# Substitutions in a minibinder against an HxlR family regulator

The target is an HxlR family transcriptional regulator from Mucilaginibacter.

Target sequence: MGMINVNGKVQEATCLQERAAMLDTFEALAGKWKLPILRYLSNRPDEQNTFKKIQRELGAISAKVLTQELKDLETNKLITRTVLPTKPVMVAYRVTQHGLTVIPLTDQIVQWGLNHRTELR

Starting binder sequence: GKEEVARILQKGIAQQAEFQPEFNVIANKYKETGEDMDAEFDALMEKQKVVADQAEKDAKKHPELEESAKQMLNRPKAFKIVMKEAKAQ

Structure prediction before any mutation:
């Protein structure tokens, strides 16, 4: 818990700032597929990651869901969408520098999930 | 089985945590200066190579580890590529 001085009142502003930051995180990253998509793309930085390729290799995601997840990730500047100079036109997706900052967080989520699975045994 | 896979994943995450500060230093210097950091990223990939090679061996035995092995191999490369693309925009 960090401390800030706002007109001589330190403690409660810190708690509100932490909660707001967590809510911002959920707004950007919540959902079943956003983090798996980010890890998928971060693992393939030098490939042409087209929509069909991503859908096929993730497996269980519908086209409708993938469309919305990619749009949300782009809106939050975590991926870029590039129109390729091909015929017919194809679109490729790539993680951004900002998107890469999420990847260490996903490592912690995986570690927690593995520990949680063990705890439930 | 599942317990062995979990142990290997946790080991890989711990190993990535050891390399992450070095990546952050290189990435921050590039962000601040715009200097070409390819040599520094390549050197870090070389330090990580022994760990990445082991991760690939583990993934051959346990296919569910394939994504973790790719992560170990490609995280520095991903930083290098996306840093260059950000500069070009």
């Amino acid at each position: 818990m960090g401390m800030i001085n706002v007109n001589g009142k330190v403690q409660e502003a810190t708690c509100l700032q932490e909660r707001a930051a967590m809510l911002d995180t959920f707004e950007a990253l919540a959902g079943k597929w956003k983090l798996p998509i980010l890890r998928y793309l971060s693992n393939r930085p030098d490939e042409q990651n087209t929509f069909k390729k991503i859908q096929r290799e993730l497996g269980a995601i519908s086209a409708k869901v993938l469309t919305q997840e990619l749009k949300d990730l782009e809106t939050n500047k975590l991926i870029t969408r590039t129109v390729l100079p091909t015929k017919p036109v194809m679109v490729a997706y790539r993680v951004t520098q900002h998107g890469l900052t999420v990847i260490p967080l996903t490592d912690q989520i995986v570690q927690w999930g593995l520990n949680h699975r063990t705890e439930l045994r | 089985g599942k317990e062995e896979v979990a142990r290997i994943l946790q080991k890989g995450i711990a190993q990535q945590a050891e390399f992450q500060p070095e990546f952050n230093v290189i990435a921050n210097k590039y962000k601040e200066t715009g200097e070409d950091m390819d040599a520094e990223f390549d050197a870090l990939m070389e330090k990580q190579k022994v760990v990445a090679d082991q991760a690939e061996k583990d993934a051959k035995k346990h296919p569910e580890l394939e994504e973790s092995a790719k992560q170990m191999l490609n995280r520095p490369k991903a930083f290098k590529i996306v840093m260059k693309e950000a500069k070009a925009q």

Every structure and effect described here is a computed prediction, not a measurement.

## Around the target's Gln97

Trial 1. What does p.Ala27Met/p.Met72Phe do to the starting binder?

Prediction: The modelled interaction gets stronger. In the binder's helix 1, Ala27 has no lasting contact, whereas the longer Met27 reaches target Gln97. Position 72, in helix 3, stays off the target with either side chain. Binder Lys31 gains a hydrogen bond to Gln97 and binder Gln20 meets target Thr101, while binder Leu9, Gln10 and Glu67 lose contacts. Better coverage around Gln97 may explain the gain, though neither substitution is tested alone. This variant becomes the template, the best design so far, on which the next trial is built and judged.

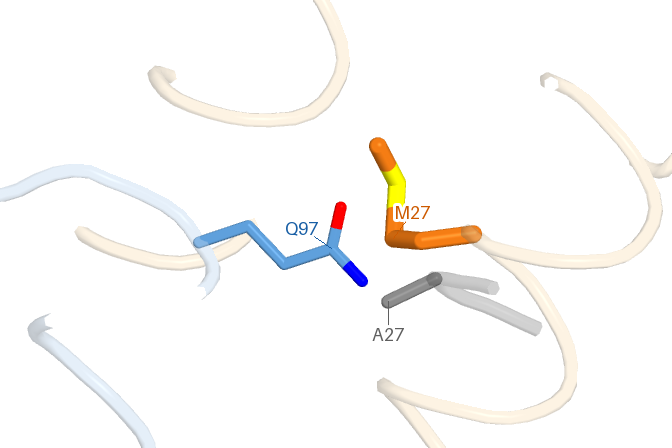
Binder p.Ala27Met beside target Gln97, with the old binder laid onto the new pose; in close-ups the old side chain is gray, the new one orange and target residues blue. Dashes in these pictures mark polar contacts in a single prediction; the description keeps to bonds found in a majority of the models.

Trial 2. How does the template respond to p.Ala17Phe/p.Val82Phe?

Prediction: The variant underperforms in silico and is dropped. In helix 1, Ala17 only grazes target Pro104, while Phe17 lies against Pro104 and Gln108. In helix 3, Phe82 keeps the valine's contacts with target Gln97 and Leu100 and adds Thr96. Binder Asn74, however, loses target Pro45. The rings may be too bulky for the helices to settle as before, so touching more residues need not mean a better fit.

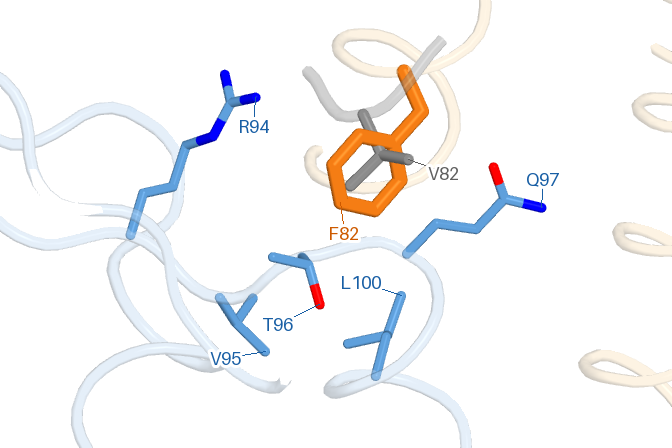
Binder p.Val82Phe with target Arg94, Val95, Thr96, Gln97 and Leu100.

Trial 3. What follows from p.Gln10Ser/p.Met27Gln?

Prediction: The binder is less likely to bind, by the model, so the template stays. Position 10 in helix 1 is marginal as either residue. Gln27 only brushes target Gln97, where Met27 rests firmly, and the Lys31 hydrogen bond and Gln20–Thr101 contact from trial 1 disappear. New links from binder Glu67 to target Asn43 and Arg44 do not make up the difference. Methionine's nonpolar chain plausibly covers this spot better than an amide.

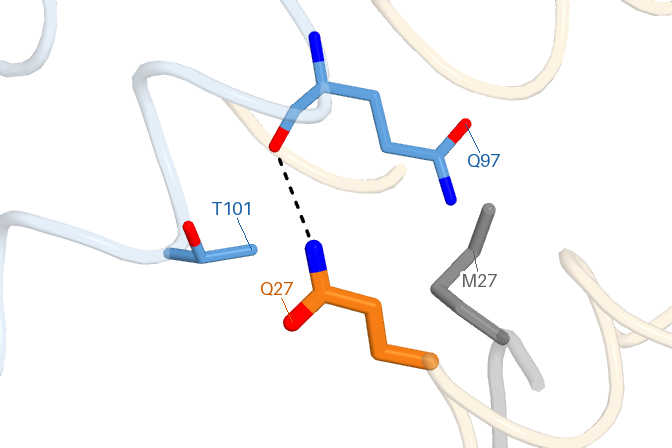
Binder p.Met27Gln with target Gln97 and Thr101, the old binder laid onto the new pose.

Trial 4. What is the effect of p.Lys31Arg/p.Val82Ile?

Prediction: The pair is predicted to be neutral and is not carried forward. Arg31 in helix 1 hydrogen-bonds to target Gln97 as lysine does, and Ile82 sits against Gln97 and Leu100 as valine does. Each keeps the chemistry of the residue it replaces, which probably explains the tolerance.

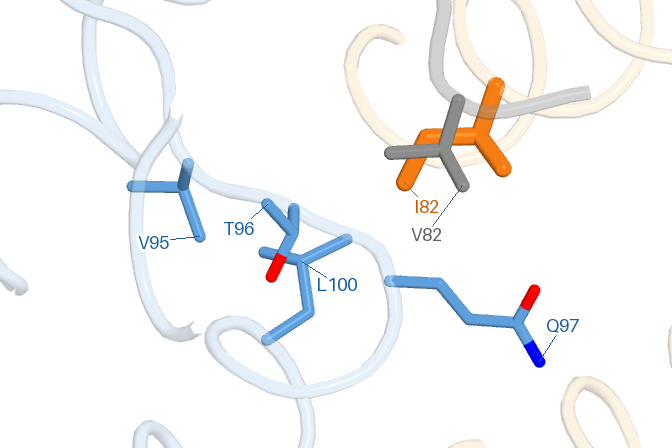
Binder p.Val82Ile with target Val95, Thr96, Gln97 and Leu100.

## Outside the contact surface

Trial 5. How does p.Val50Ala/p.Asp53Glu fare?

Prediction: It outperforms the template in silico and replaces it. Both positions are in the binder's helix 2 and make no persistent contact before or after, so contacts do not explain the result. Alanine and glutamate generally favor helices more than valine and aspartate do, and may steady the fold.

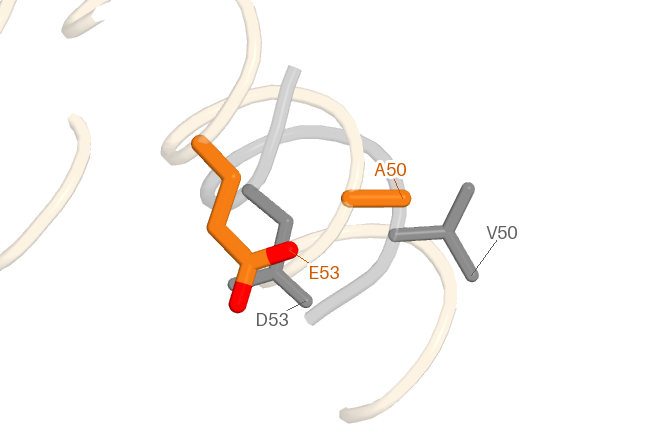
Binder p.Val50Ala/p.Asp53Glu, with no target residue near enough to draw.

Trial 6. What happens with p.Arg7Glu/p.Asp36Asn?

Prediction: The modelled interaction gets much weaker, and the template stands. Neither position 7 in helix 1 nor position 36 in a loop holds the target, before or after. Yet binder Gln20 loses target Leu100 and Pro104, and Met27 loses target Gln97, while binder Phe23 and Gln71 find new contacts. The altered charges may shift helix 1 indirectly, but the cause is unclear.

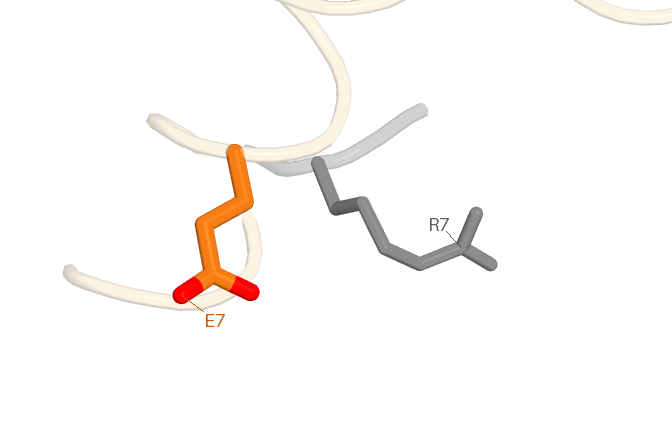
Binder p.Arg7Glu, with no target residue near enough to draw.

## Around the target's Asp107

Trial 7. What does p.Gln10Thr/p.Ile13Thr change?

Prediction: These helix 1 substitutions are predicted to be strongly deleterious and are discarded. Position 10 remains at the fringe, near target Gln111. Thr13 still meets target Asp107, as Ile13 does, while binder Gln20 loses target Leu100 and binder Arg75 gains target Ile103. Such modest changes hardly account for the drop. Threonine offers less nonpolar surface than isoleucine and is a poor helix former, either of which could matter.

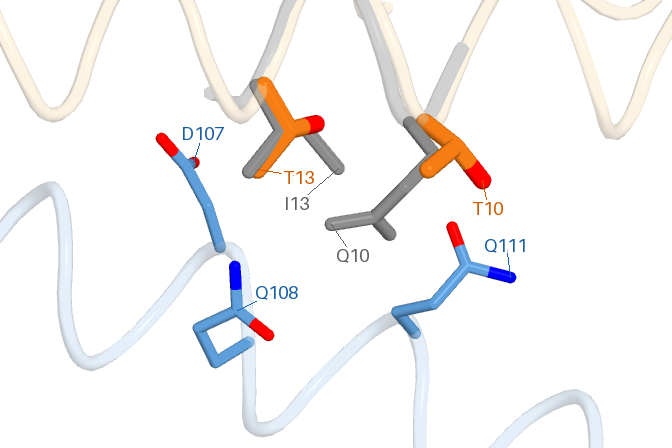
Binder p.Gln10Thr/p.Ile13Thr with target Asp107, Gln108 and Gln111.

Trial 8. Where does p.Arg75Ser/p.Glu85Gln leave the design?

Prediction: It is far less likely to bind, by the model, and is set aside. In the template's helix 3, Arg75 forms a salt bridge with target Asp107, despite the nearby positive Arg39, and Glu85 forms one with target Arg94. The variant cannot be placed reliably, so its contacts are unknown. Neutral side chains cannot make these bridges, a likely cause, although their separate weights are untested.

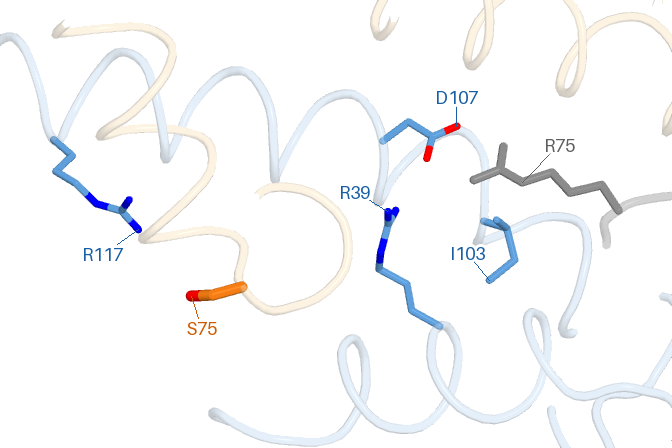
Binder p.Arg75Ser with target Arg39, Ile103, Asp107 and Arg117, the variant laid onto the earlier design's pose.

## Helix 3 at the target's Asn43

Trial 9. How does the binder take p.Asn74Trp/p.Ala78Ser?

Prediction: It underperforms by a wide margin in silico, and the template is kept. Asn74 lies against target Asn43 and hydrogen-bonds to its backbone, while Ala78 nestles against target Pro45 and Leu100. The variant has no dependable bound arrangement. Tryptophan may crowd the site, or serine may bring a hydroxyl into a nonpolar niche better suited to alanine.

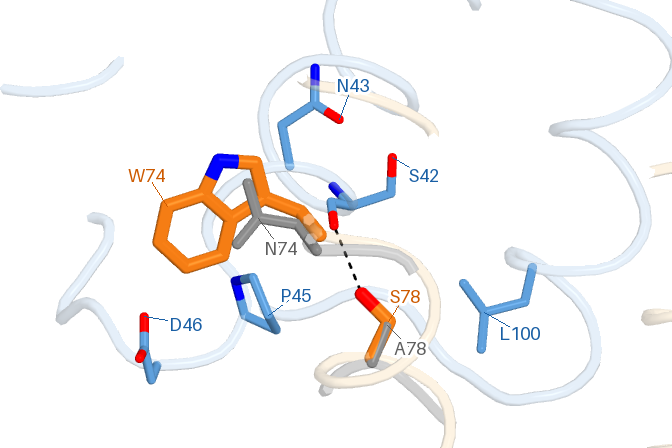
Binder p.Asn74Trp/p.Ala78Ser with target Ser42, Asn43, Pro45, Asp46 and Leu100.

Trial 10. What comes of p.Lys49Glu/p.Asn74Gln?

Prediction: The pair is predicted to be beneficial and becomes the template. Position 49 in helix 2 is off the interface with either charge. Gln74 stays against target Asn43 but gives up the backbone hydrogen bond, and binder Arg75 now touches target Ile103. That hydrogen bond appears dispensable. The longer amide may let helix 3 sit better, though Glu49 could contribute indirectly.

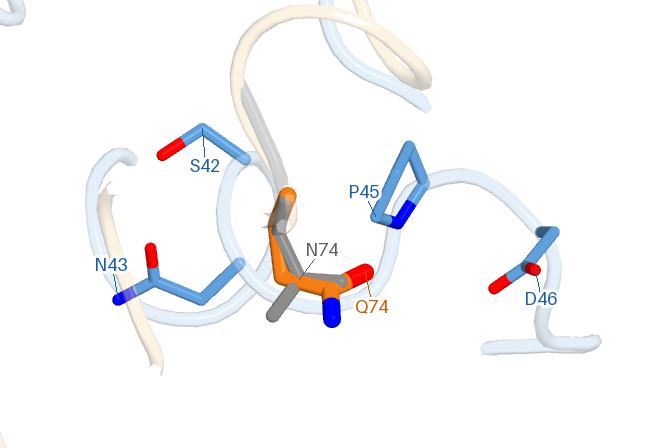
Binder p.Asn74Gln with target Ser42, Asn43, Pro45 and Asp46.

Trial 11. What does the model make of p.Gln74Arg/p.Arg75Met?

Prediction: The modelled interaction weakens sharply, so neither substitution is kept. The template's Gln74 contacts target Asn43, and its Arg75 contacts Ile103 and Asp107, but the variant's position is uncertain. Methionine might cover Ile103, yet it cannot pair with Asp107, and an arginine one position earlier apparently does not compensate. As in trial 8, the lost salt bridge is a suspect without being isolated.

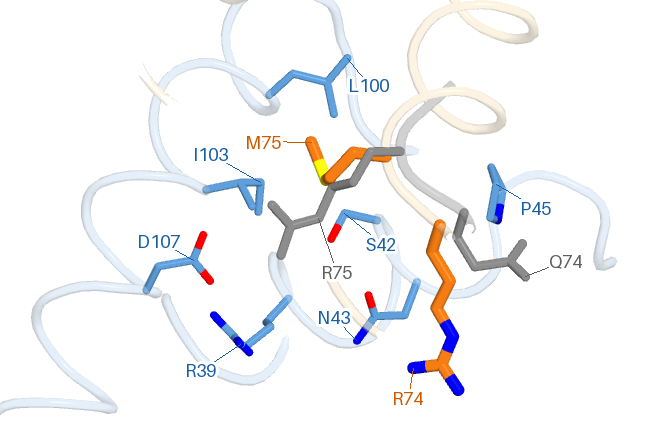
Binder p.Gln74Arg/p.Arg75Met with target Arg39, Ser42, Asn43, Pro45, Leu100, Ile103 and Asp107.

Trial 12. How does p.Asn28Ser/p.Gln71Phe compare with the template?

Prediction: By the model, it is much less likely to bind, and the template holds. Asn28 in helix 1 hydrogen-bonds to target Gln97. Gln71 in helix 3 hydrogen-bonds to target Arg39 and leans on Asn43. No trustworthy complex emerges for the variant. Serine may be too short to reach its partner, and phenylalanine has no polar group to replace the amide.

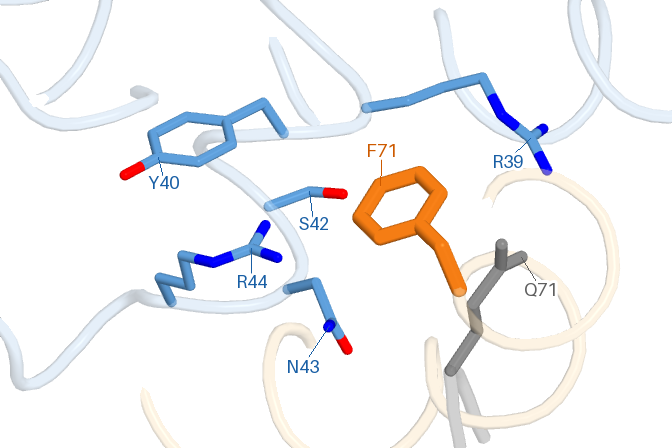
Binder p.Gln71Phe with target Arg39, Tyr40, Ser42, Asn43 and Arg44.

## Across helices 1 and 3

Trial 13. What results from p.Gln10Thr/p.Gln20His?

Prediction: The variant underperforms in silico and is not adopted. Thr10 loses the glutamine's faint contacts with target Gln108 and Gln111. His20 keeps target Pro104 but trades Thr101 for Leu100, hydrogen-bonding to its backbone. Binder Ala17 and Asn24 gain contacts, while Glu85 fits less closely against target Arg94. The rigid ring may shift the binder unfavorably, though Thr10, also present in trial 7, could be responsible.

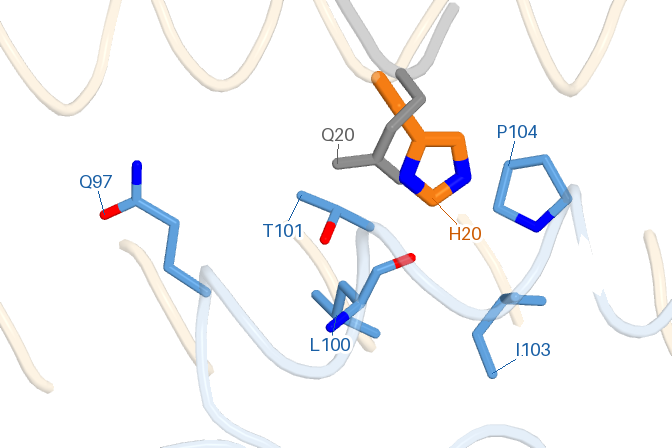
Binder p.Gln20His with target Gln97, Leu100, Thr101, Ile103 and Pro104.

Trial 14. What is the outcome of p.Pro21Thr/p.Gln74Asn?

Prediction: The combination is predicted to be highly deleterious and is dropped. Position 21 in helix 1 has no stable contact either way. Asn74 restores the hydrogen bond to the backbone of target Asn43, and binder Arg75 also bonds to Asn43. However, binder Asn28 and Gln71 lose their hydrogen bonds to target Gln97 and Arg39, and Leu9 leaves target Gln111. Earlier templates accommodate Asn74, so removing the proline may reshape helix 1, but the effects are not separated.

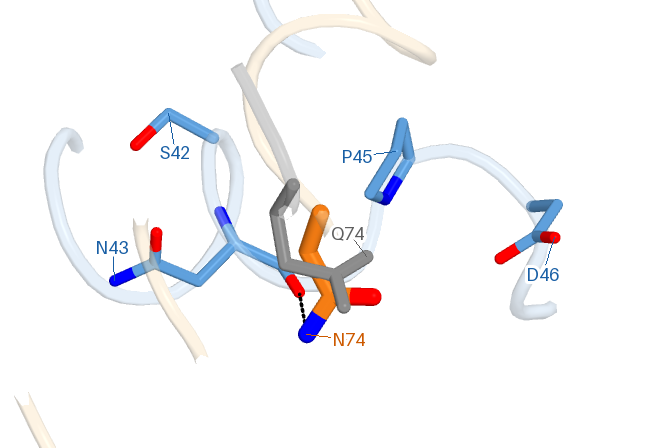
Binder p.Gln74Asn with target Ser42, Asn43, Pro45 and Asp46.

Trial 15. How does p.Ile13Leu/p.Gln20Arg affect the design?

Prediction: The modelled interaction becomes far weaker, leaving the template in place. Ile13 rests on target Asp107 and Gln111, and Gln20 on Thr101 and Pro104. The model cannot settle on a placement for the variant. Leucine branches differently from isoleucine, and arginine brings length and charge to an uncharged patch, so either could unseat helix 1.

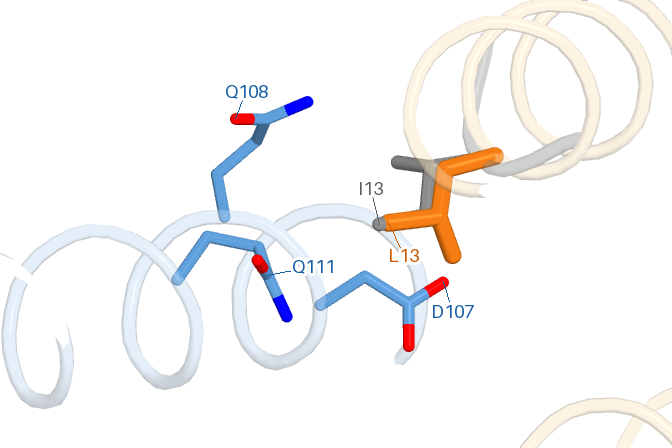
Binder p.Ile13Leu with target Asp107, Gln108 and Gln111, the variant laid onto the earlier design's pose.

Trial 16. What does p.Asn24Leu/p.Gln74Leu bring?

Prediction: The variant underperforms heavily in silico and is discarded. Asn24 in helix 1 only skims target Gln97 and Thr101, and Gln74 lies against target Asn43. With both leucines, the binding geometry is unresolved. These polar surroundings may suit amides better than purely nonpolar side chains.

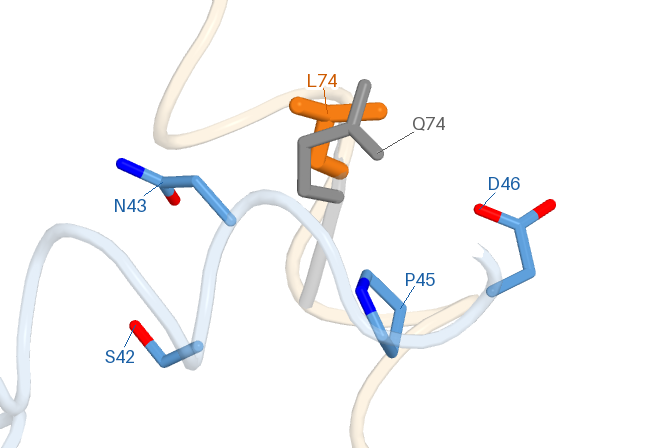
Binder p.Gln74Leu with target Ser42, Asn43, Pro45 and Asp46.

## The whole interface

The best design is the template from trial 10, carrying p.Ala27Met/p.Lys49Glu/p.Val50Ala/p.Asp53Glu/p.Met72Phe/p.Asn74Gln. It far outperforms the starting binder in silico, and its interface is modelled with confidence.

Final binder sequence: GKEEVARILQKGIAQQAEFQPEFNVIMNKYKETGEDMDAEFDALMEKQEAVAEQAEKDAKKHPELEESAKQFLQRPKAFKIVMKEAKAQ

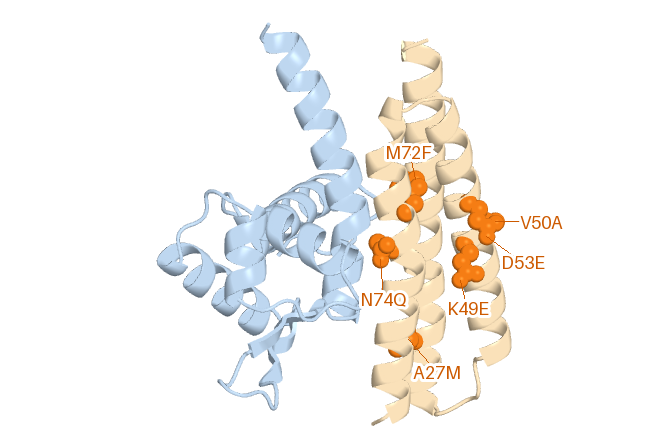
The final complex, target pale blue and binder pale orange, with side chains that differ from the start as orange spheres.

What does this target want from a binder? Since substitutions come in pairs, preferences at single positions are inferences. On helix 1, the predictions favor Met27 against target Gln97, supported by hydrogen bonds from Asn28 and a lysine or arginine at 31. They also favor Gln20 at target Thr101 and Pro104, with nonpolar Leu9 and Ile13 toward target Gln111 and Asp107.

On helix 3, they favor compact nonpolar side chains at target Leu100, namely Ala78 and valine or isoleucine at 82, accompanied by Phe79 and by Ile81 at target Pro45. Glutamines at 71 and 74 suit target Asn43. Binder Arg75, Lys77 and Glu85 supply opposite charges for target Asp107, Asp46 and Arg94.

The predictions argue against neutralizing positions 75 and 85, adding aromatic bulk at 17, 71, 74 or 82, and replacing Ile13, Gln20 or Pro21. They give no reason to pursue an extra hydrogen bond at the cost of the overall fit, or to assume that a position off the interface is free to change.